Designing a nanobody against a Sel1 repeat

The target is a Sel1 repeat from Budvicia aquatica: MNNPDINLSTILSDVFKKTSKKAEQGNADEQFHLGIMYVMGHGTDRDFTKARLWFEKAANQDNSLAKTAVAYLDKINPVA

The starting nanobody binder, numbered sequentially rather than by an antibody scheme: EVQLVESGGGLVQAGGSLRLSCVASGITISDNILAWYRQPPGNERDWVATIFKGGTSYADSVKGRFTVSRDNAKNTLYLQMNSLEPEDTATYYCWDMTNYIWGQGTLVTVSS

This is the structural model for those sequences.
């Protein structure tokens, strides 16, 4: 059986690429998903600044989950 | 000892419904970022839905047909799949994004 971390890394890298394309095209749910990927470091290096930017884009499109995510991010990484 | 176990997959006719379950053991999932992913035969794994706190988000291909939910008392994540189409055929995986834990998958086959 393959190393779980290697298999997971490949899967997440592919998901990140697909999610990034759709988020750049303006899809609010994909923008939210991309923000989560940046928070968790899934398919990319962890980056709370980029995560916030993508959550804010989704929230500006009335995605209520993205508004919740911004508040959560402020709790775990309140200031940069 | 920490596990996510998916169940509820099977063969279903187009237009039908299935409910998938993902039971967690060894961890409490109540505050975690949880997701469903799926891998169609011969293709890459795709994001389906995410639940975080009380909110949910869905991929365009399933929005309006699938509903993700969780029962914290049972430590279980659910995916209600309605109006199934052949393109929904895939192995469905439960994912605890917070803990980097992934289930073994449950196969859903939708026949036309």
């Amino acid at each position: 059986m393959n190393n779980p971390d290697i298999n997971l890394s490949t899967i997440l890298s592919d998901v990140f690429k697909k999610t990034s394309k759709k988020a750049e095209q303006g899809n609010a749910d994909e923008q939210f998903h991309l923000g989560i990927m940046y928070v968790m470091g899934h398919g990319t290096d962890r980056d709370f600044t980029k995560a916030r930017l993508w959550f804010e884009k989704a929230a500006n499109q009335d995605n209520s989950l993205a508004k919740t995510a911004v508040a959560y991010l402020d709790k775990i990484n309140p200031v940069a | 000892e920490v596990q996510l176990v998916e169940s509820g997959g099977g063969l279903v006719q187009a237009g039908g419904s299935l409910r998938l379950s993902c039971v967690a053991s060894g961890i409490t999932i109540s505050d975690n970022i949880l997701a469903w992913y799926r891998q169609p035969p011969g293709n890459e794994r795709d994001w389906v839905a995410t639940i975080f706190k009380g909110g949910t988000s869905y991929a365009d291909s399933v929005k309006g047909r699938f509903t993700v939910s969780r029962d914290n008392a049972k430590n279980t994540l659910y995916l209600q799949m309605n109006s199934l189409e052949p393109e929904d055929t895939a192995t469905y995986y439960c994912w605890d994004m917070t803990n980097y834990i992934w289930g073994q998958g449950t196969l859903v086959t939708v026949s036309s």

All structures and binding outcomes here are computed predictions, not measurements.

The first mutant combines Phe52→Leu, Gly55→Asn and Tyr100→His. Binder Phe52 rests on target Leu65 and Tyr72, Gly55 grazes target Leu65, and Tyr100 lies against target Leu8 and His42. Where does the mutant stand relative to the starting design?

Behind it in predicted binding, so the start is kept. No reliable bound arrangement emerges, and the effects of the three mutations cannot be separated.

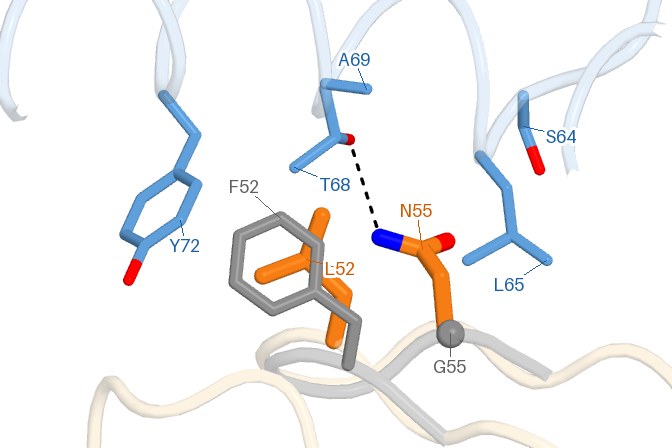
Phe52→Leu and Gly55→Asn, with old side chains gray, new ones orange, and target residues, including Leu65 and Tyr72, blue. In every panel, a dashed line is a polar contact in that particular model; the text goes by what most predictions agree on, which may be fewer bonds.

Binder Tyr58 brushes target Asp29, while Met97 contacts target Ile36 and His42 and hydrogen-bonds to the latter through its backbone. With Tyr58→Phe and Met97→Lys, does the nanobody hold on as well as before?

No, it is predicted to hold on less well, and its placement is uncertain. Burying a charge beside target Ile36 may be costly, though Tyr58→Phe could also contribute.

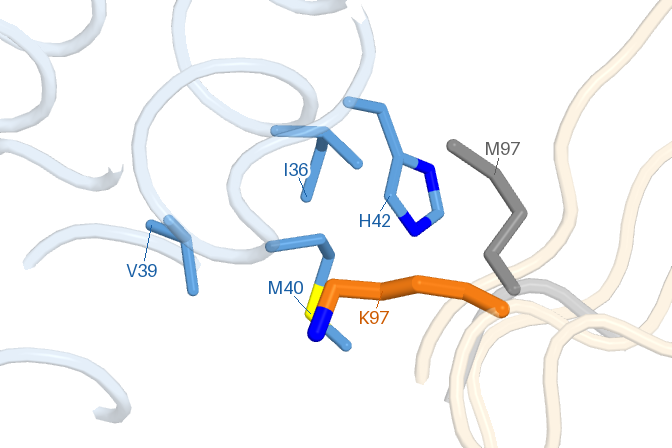
Met97→Lys laid onto the earlier design's pose, near target Ile36, Met40 and His42.

How do Gly55→Thr and Tyr58→Ile, at binder positions that only skim target Leu65 and Asp29 respectively, affect the bound state?

Its computed stability is about the same, so the start stays. Thr55 now meets target Ser64 and Leu65, while Ile58 remains peripheral. Target His33 trades a hydrogen bond with binder Tyr37 for bonds with Trp47 and Thr50, and some packing on target Phe32 and Met40 disappears. Gains and losses may cancel.

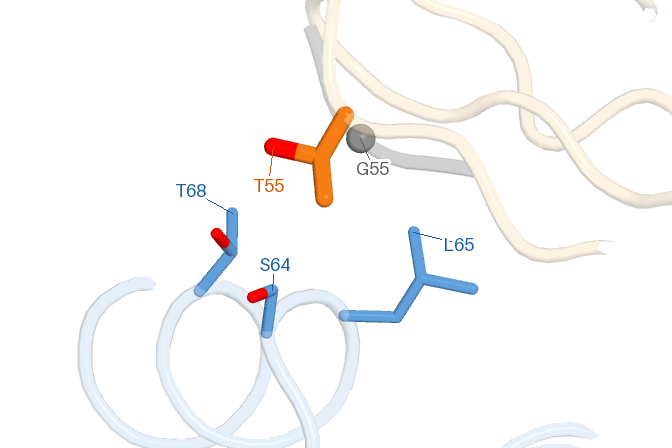
Gly55→Thr beside target Ser64, Leu65 and Thr68.

Could Phe52→Tyr and Gly55→Ile weaken the interaction? Both original residues touch target Leu65, the glycine only lightly, and Phe52 also reaches target Tyr72.

Yes, weaker binding is predicted, with no dependable pose. An added hydroxyl or a bulky branch might fit poorly near target Leu65, but neither is tested alone.

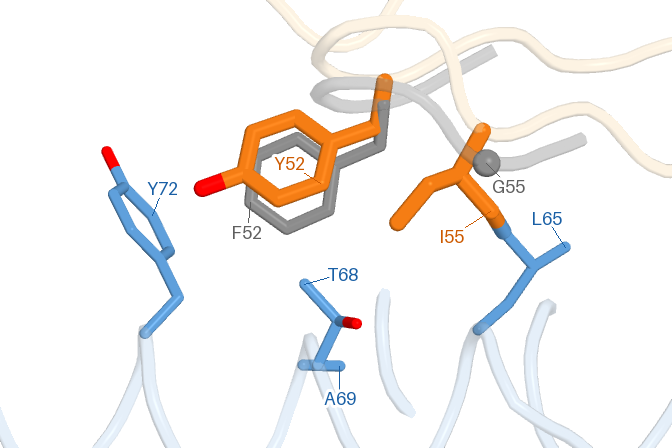
Phe52→Tyr and Gly55→Ile near target Leu65, Thr68 and Tyr72.

Ser57→Leu replaces a serine that hydrogen-bonds to target Asp29 and touches Phe32, while Tyr100→Phe alters the ring against target Leu8 and His42. Where does this pair rank against the best design so far?

It falls behind in the predictions, and its contacts are unresolved. Leucine's side chain cannot hydrogen-bond to target Asp29, which may be part of the cost.

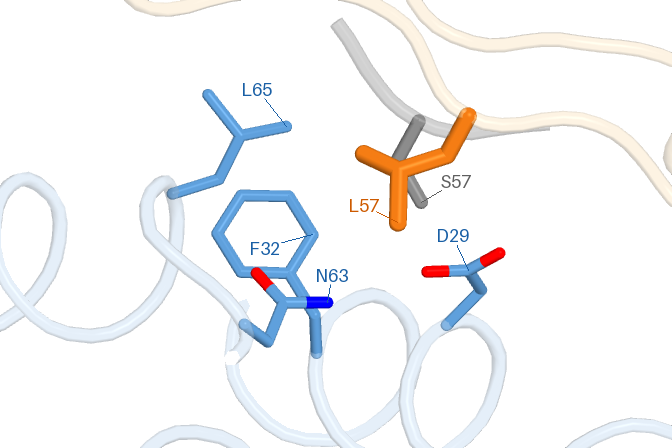
Ser57→Leu among target Asp29, Phe32 and Leu65.

Binder Met97 and Tyr100 both lean on target His42, and on target Ile36 and Leu8 respectively. Does a mutant carrying Met97→Asn and Tyr100→Trp keep its grip?

No, its modelled grip is weaker, and it settles into no clear position. Short, polar asparagine may fail to replace methionine's nonpolar packing, or tryptophan may crowd its neighbours.

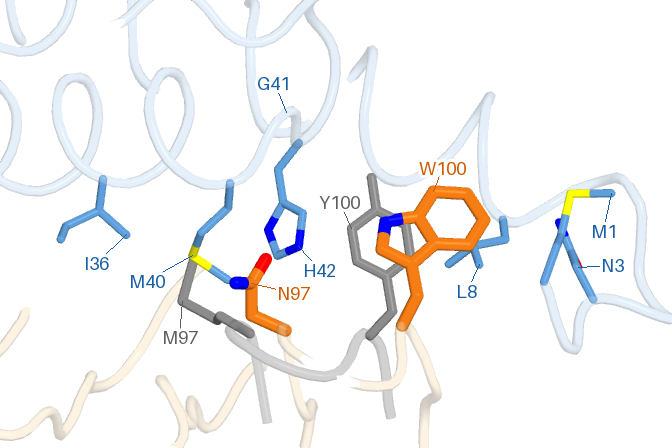
Met97→Asn and Tyr100→Trp near target Leu8, Ile36 and His42.

What does Gly55→Leu alone do to the bound state, given that this CDR2 glycine scarcely reaches target Leu65?

It is predicted to destabilise it, and there are no trustworthy contacts to explain why. Threonine was tolerated here alongside Tyr58→Ile, so leucine's particular shape is a likelier problem than a strict need for glycine.

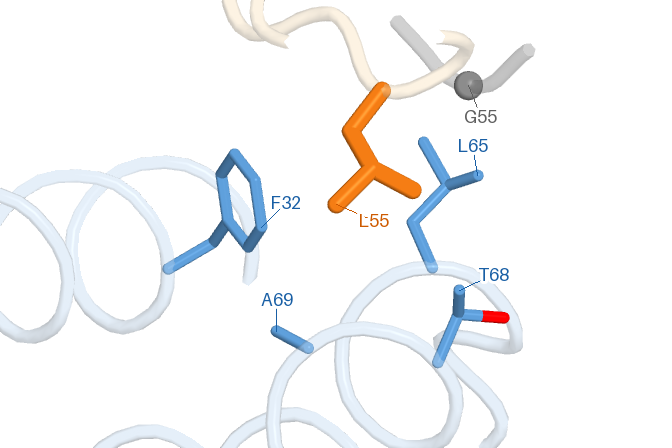
Gly55→Leu beside target Phe32, Leu65 and Thr68.

Could Met97→Pro alone loosen the complex? This CDR3 methionine sits against target Ile36 and makes the backbone hydrogen bond to target His42.

Yes, a looser complex is expected, so the starting design still stands. The geometry is uncertain, but proline lacks methionine's reach and constrains the backbone, which could disturb both interactions.

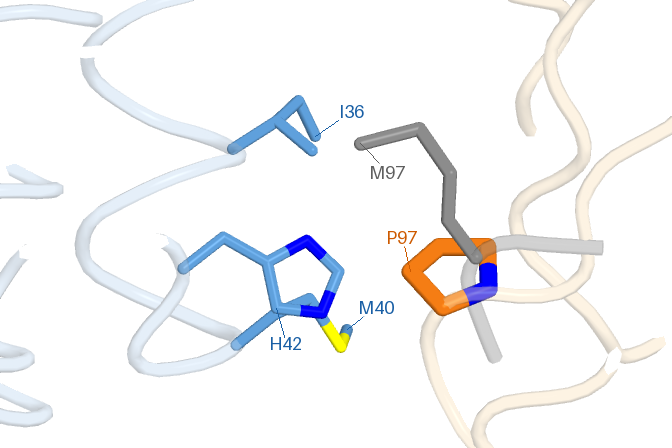
Met97→Pro near target Ile36, Met40 and His42.

Phe52→Leu removes the ring against target Leu65 and Tyr72, and Thr98→Asn changes a CDR3 residue in faint contact with target Met40. How does this mutant compare with the best design so far?

It comes out ahead in predicted binding, and both mutations carry forward. Leu52 nestles against target Phe32 and Leu65, Asn98 meets target Met40, and binder Trp95 gains a hydrogen bond to target His42, although binder Ile33 leaves Met40. Leucine may suit this nonpolar patch, but neither mutation can claim sole credit.

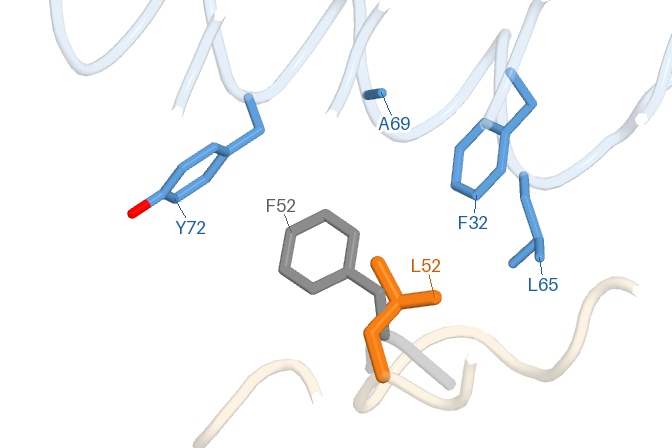
Phe52→Leu among target Phe32, Leu65 and Tyr72.

Binder Tyr58 grazes target Asp29, and Tyr100 now covers target Leu8, Leu12 and His42. After Tyr58→Phe and Tyr100→Gly, does the nanobody hold on just as well?

No, its predicted hold is far poorer, with no credible placement, and the pair is dropped. Losing the ring at position 100 is a tempting explanation, but this mutant does not isolate it.

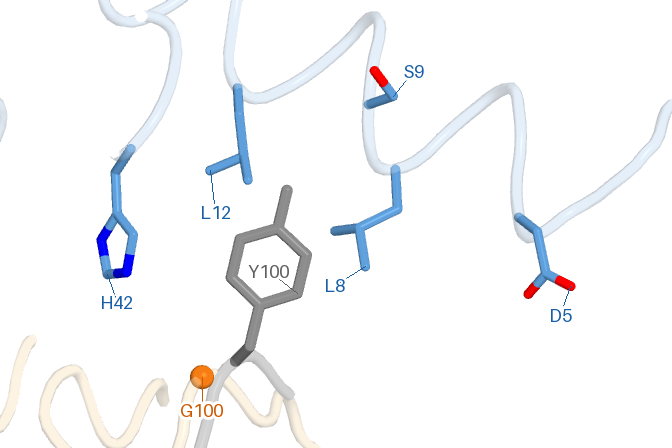
Tyr100→Gly near target Leu8, Leu12 and His42.

What is the impact of Gly55→Lys, Ser57→Arg and Tyr58→Phe on the bound state? Binder Ser57 bonds to target Asp29 and touches Phe32, while binder Gly55 and Tyr58 brush target Leu65 and Asp29 respectively.

The modelled complex is greatly destabilised, and the mutant is set aside. Its arrangement is too uncertain for contacts to explain the loss.

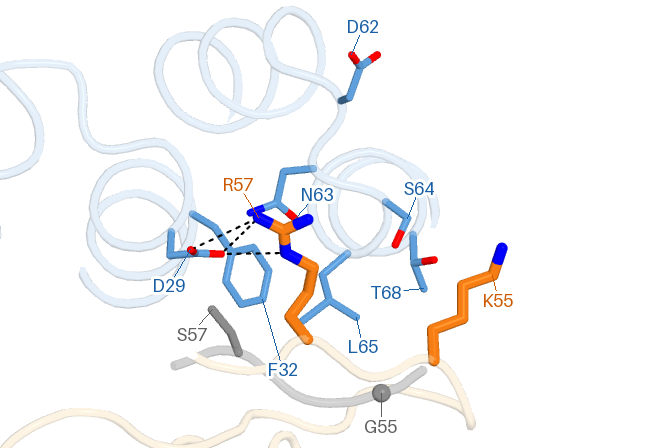
Ser57→Arg and Gly55→Lys near target Asp29, Asp62 and Leu65.

Could Gly55→Lys and Ser57→Arg weaken the interaction when joined by Tyr100→Gly instead? At stake are the glycine's light touch on target Leu65, the serine's contacts with target Asp29 and Phe32, and the tyrosine's with target Leu8, Leu12 and His42.

Unlikely; they are predicted to strengthen it, and all three are kept. Arg57 forms a salt bridge with target Asp29 and reaches Leu65, while Lys55 lies along target Ser64 and Leu65. These gains may outweigh Gly100's minimal contact and binder Tyr37's lost hydrogen bond to target His33. The two preceding mutants share Tyr58→Phe, making it a suspect in their losses, though it is not tested alone.

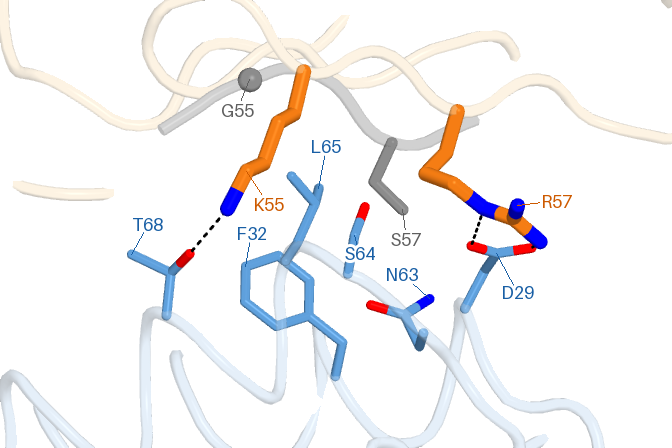
Ser57→Arg and Gly55→Lys beside target Asp29, Ser64 and Leu65.

Asn32→Leu in CDR1 and Lys53→Glu in CDR2 change residues with no persistent target contact at this stage. Where does the mutant stand against the best design so far?

Ahead in computed binding, so both carry forward. Glu53 just reaches target Thr68, Leu32 has no stable partner, and binder Gly100 gains a backbone hydrogen bond to target His42. The mutated residues' own contacts do not explain the gain.

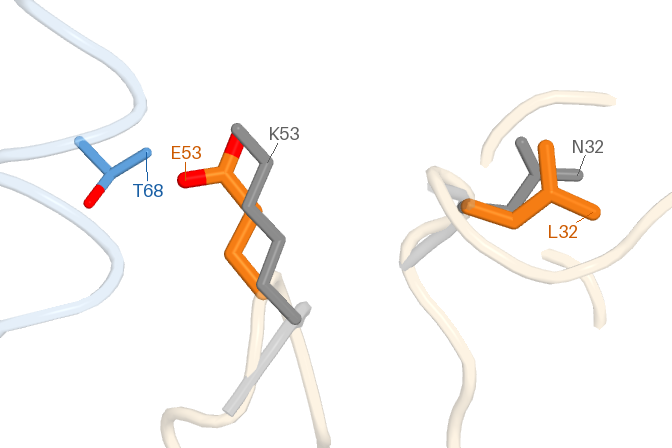
Lys53→Glu and Asn32→Leu, shown with target Thr68.

Glu53→Asp shortens the side chain skimming target Thr68, and Gly100→Asp adds a charge where the backbone bonds to target His42. Is the target held as firmly as before?

No, the predicted hold is much weaker, and neither is kept. Asp53 has no lasting contact, Asp100 touches target His42 without the backbone bond, and binder Lys55 loses a hydrogen bond to target Thr68. Those lost bonds, or a carboxylate near nonpolar target Leu12, could be responsible.

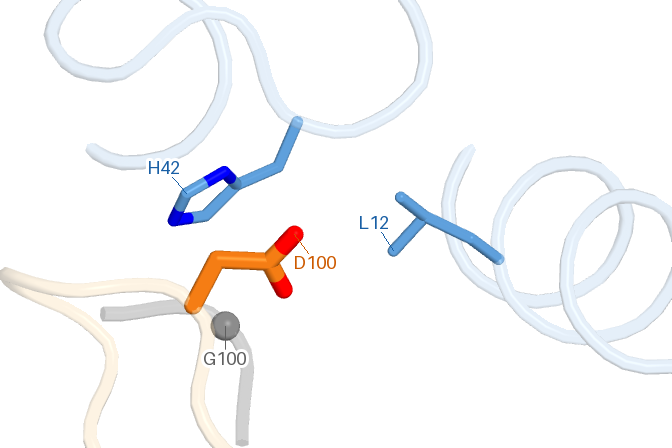
Gly100→Asp beside target Leu12 and His42.

Binder Lys55 lies against target Ser64 and Leu65 and hydrogen-bonds to target Thr68. How does Lys55→Val change the bound state?

It is predicted to stabilise it, and valine is adopted. Val55 gives up the hydrogen bond but keeps the packing. Binder Leu52 regains target Phe32 and binder Glu53 forms a salt bridge with target Lys75, although binder Glu44 nears the like-charged target Asp14. Compact valine may let CDR2 seat better than lysine does.

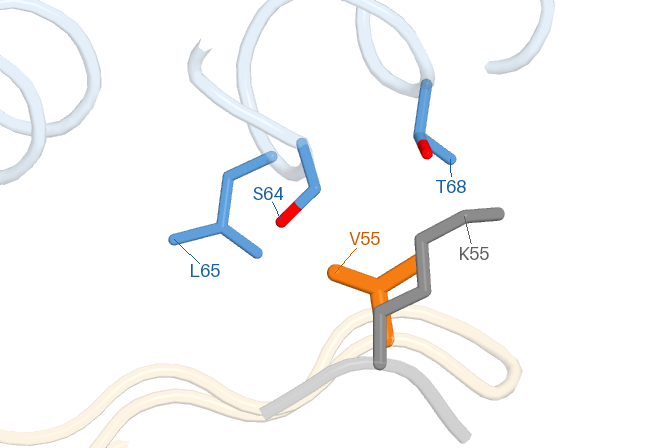
Lys55→Val beside target Ser64, Leu65 and Thr68.

Binder Leu32 now grazes target Tyr72, while Arg57 pairs with target Asp29 and rests on Leu65. Could Leu32→Ser and Arg57→Ile weaken binding?

Yes, a large weakening is predicted, and both are discarded. The nanobody shifts, with Ile57 against target Asp29, Phe32 and His33. Despite some new contacts, the salt bridge is gone, as is binder Asp31's backbone bond to target Tyr72. Losing the charge pair plausibly matters, though Leu32→Ser may share the blame.

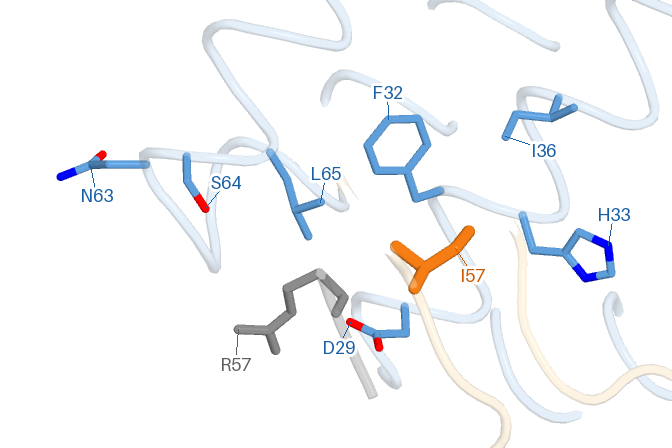
Arg57→Ile among target Asp29, Phe32 and His33.

The overall best design carries Asn32→Leu, Phe52→Leu, Lys53→Glu, Gly55→Val, Ser57→Arg, Thr98→Asn and Tyr100→Gly. It has a confidently modelled interface and is predicted to bind far better than the start.

Its sequence is: EVQLVESGGGLVQAGGSLRLSCVASGITISDLILAWYRQPPGNERDWVATILEGVTRYADSVKGRFTVSRDNAKNTLYLQMNSLEPEDTATYYCWDMNNGIWGQGTLVTVSS

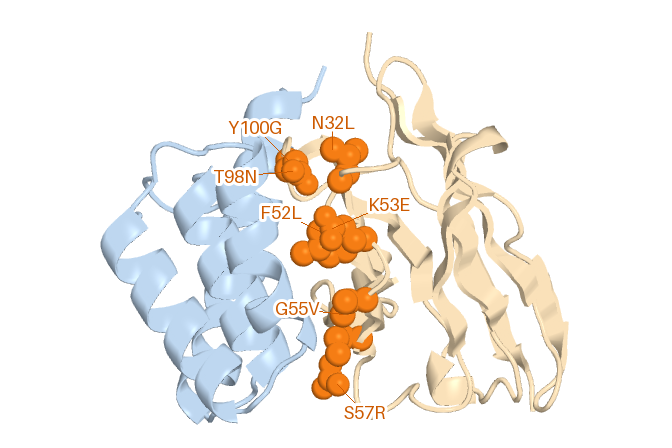
The final complex, with the target pale blue, the binder pale orange and side chains that differ from the start as orange spheres.

Against this target, the predictions favor a CDR2 with nonpolar packing flanked by complementary charges. Binder Leu52 covers target Phe32, Thr68 and Tyr72, and compact Val55 meets target Ser64 and Leu65. Positive Arg57 pairs with target Asp29, and negative Glu53 with target Lys75. Only valine's advantage over lysine is shown in isolation.

In CDR3, they favor long, nonpolar Met97 against target His33 and Ile36, with its backbone bond to target His42, and accommodate Asn98, which touches target Met40 and hydrogen-bonds to Tyr72. Unmutated binder residues supply much of the rest: aromatic Tyr37, Trp95 and Trp102 cover the target helix bearing Ile11, Leu12 and Val15, Trp47 and Thr50 hydrogen-bond to target His33, and Asp46 pairs with target Lys18.

The predictions disfavor leucine at binder position 55 and proline at 97. Less certainly, because the evidence comes from combined mutations, they also disfavor lysine or asparagine at 97, nonpolar residues at 57, phenylalanine at 58, and aspartates at 53 and 100.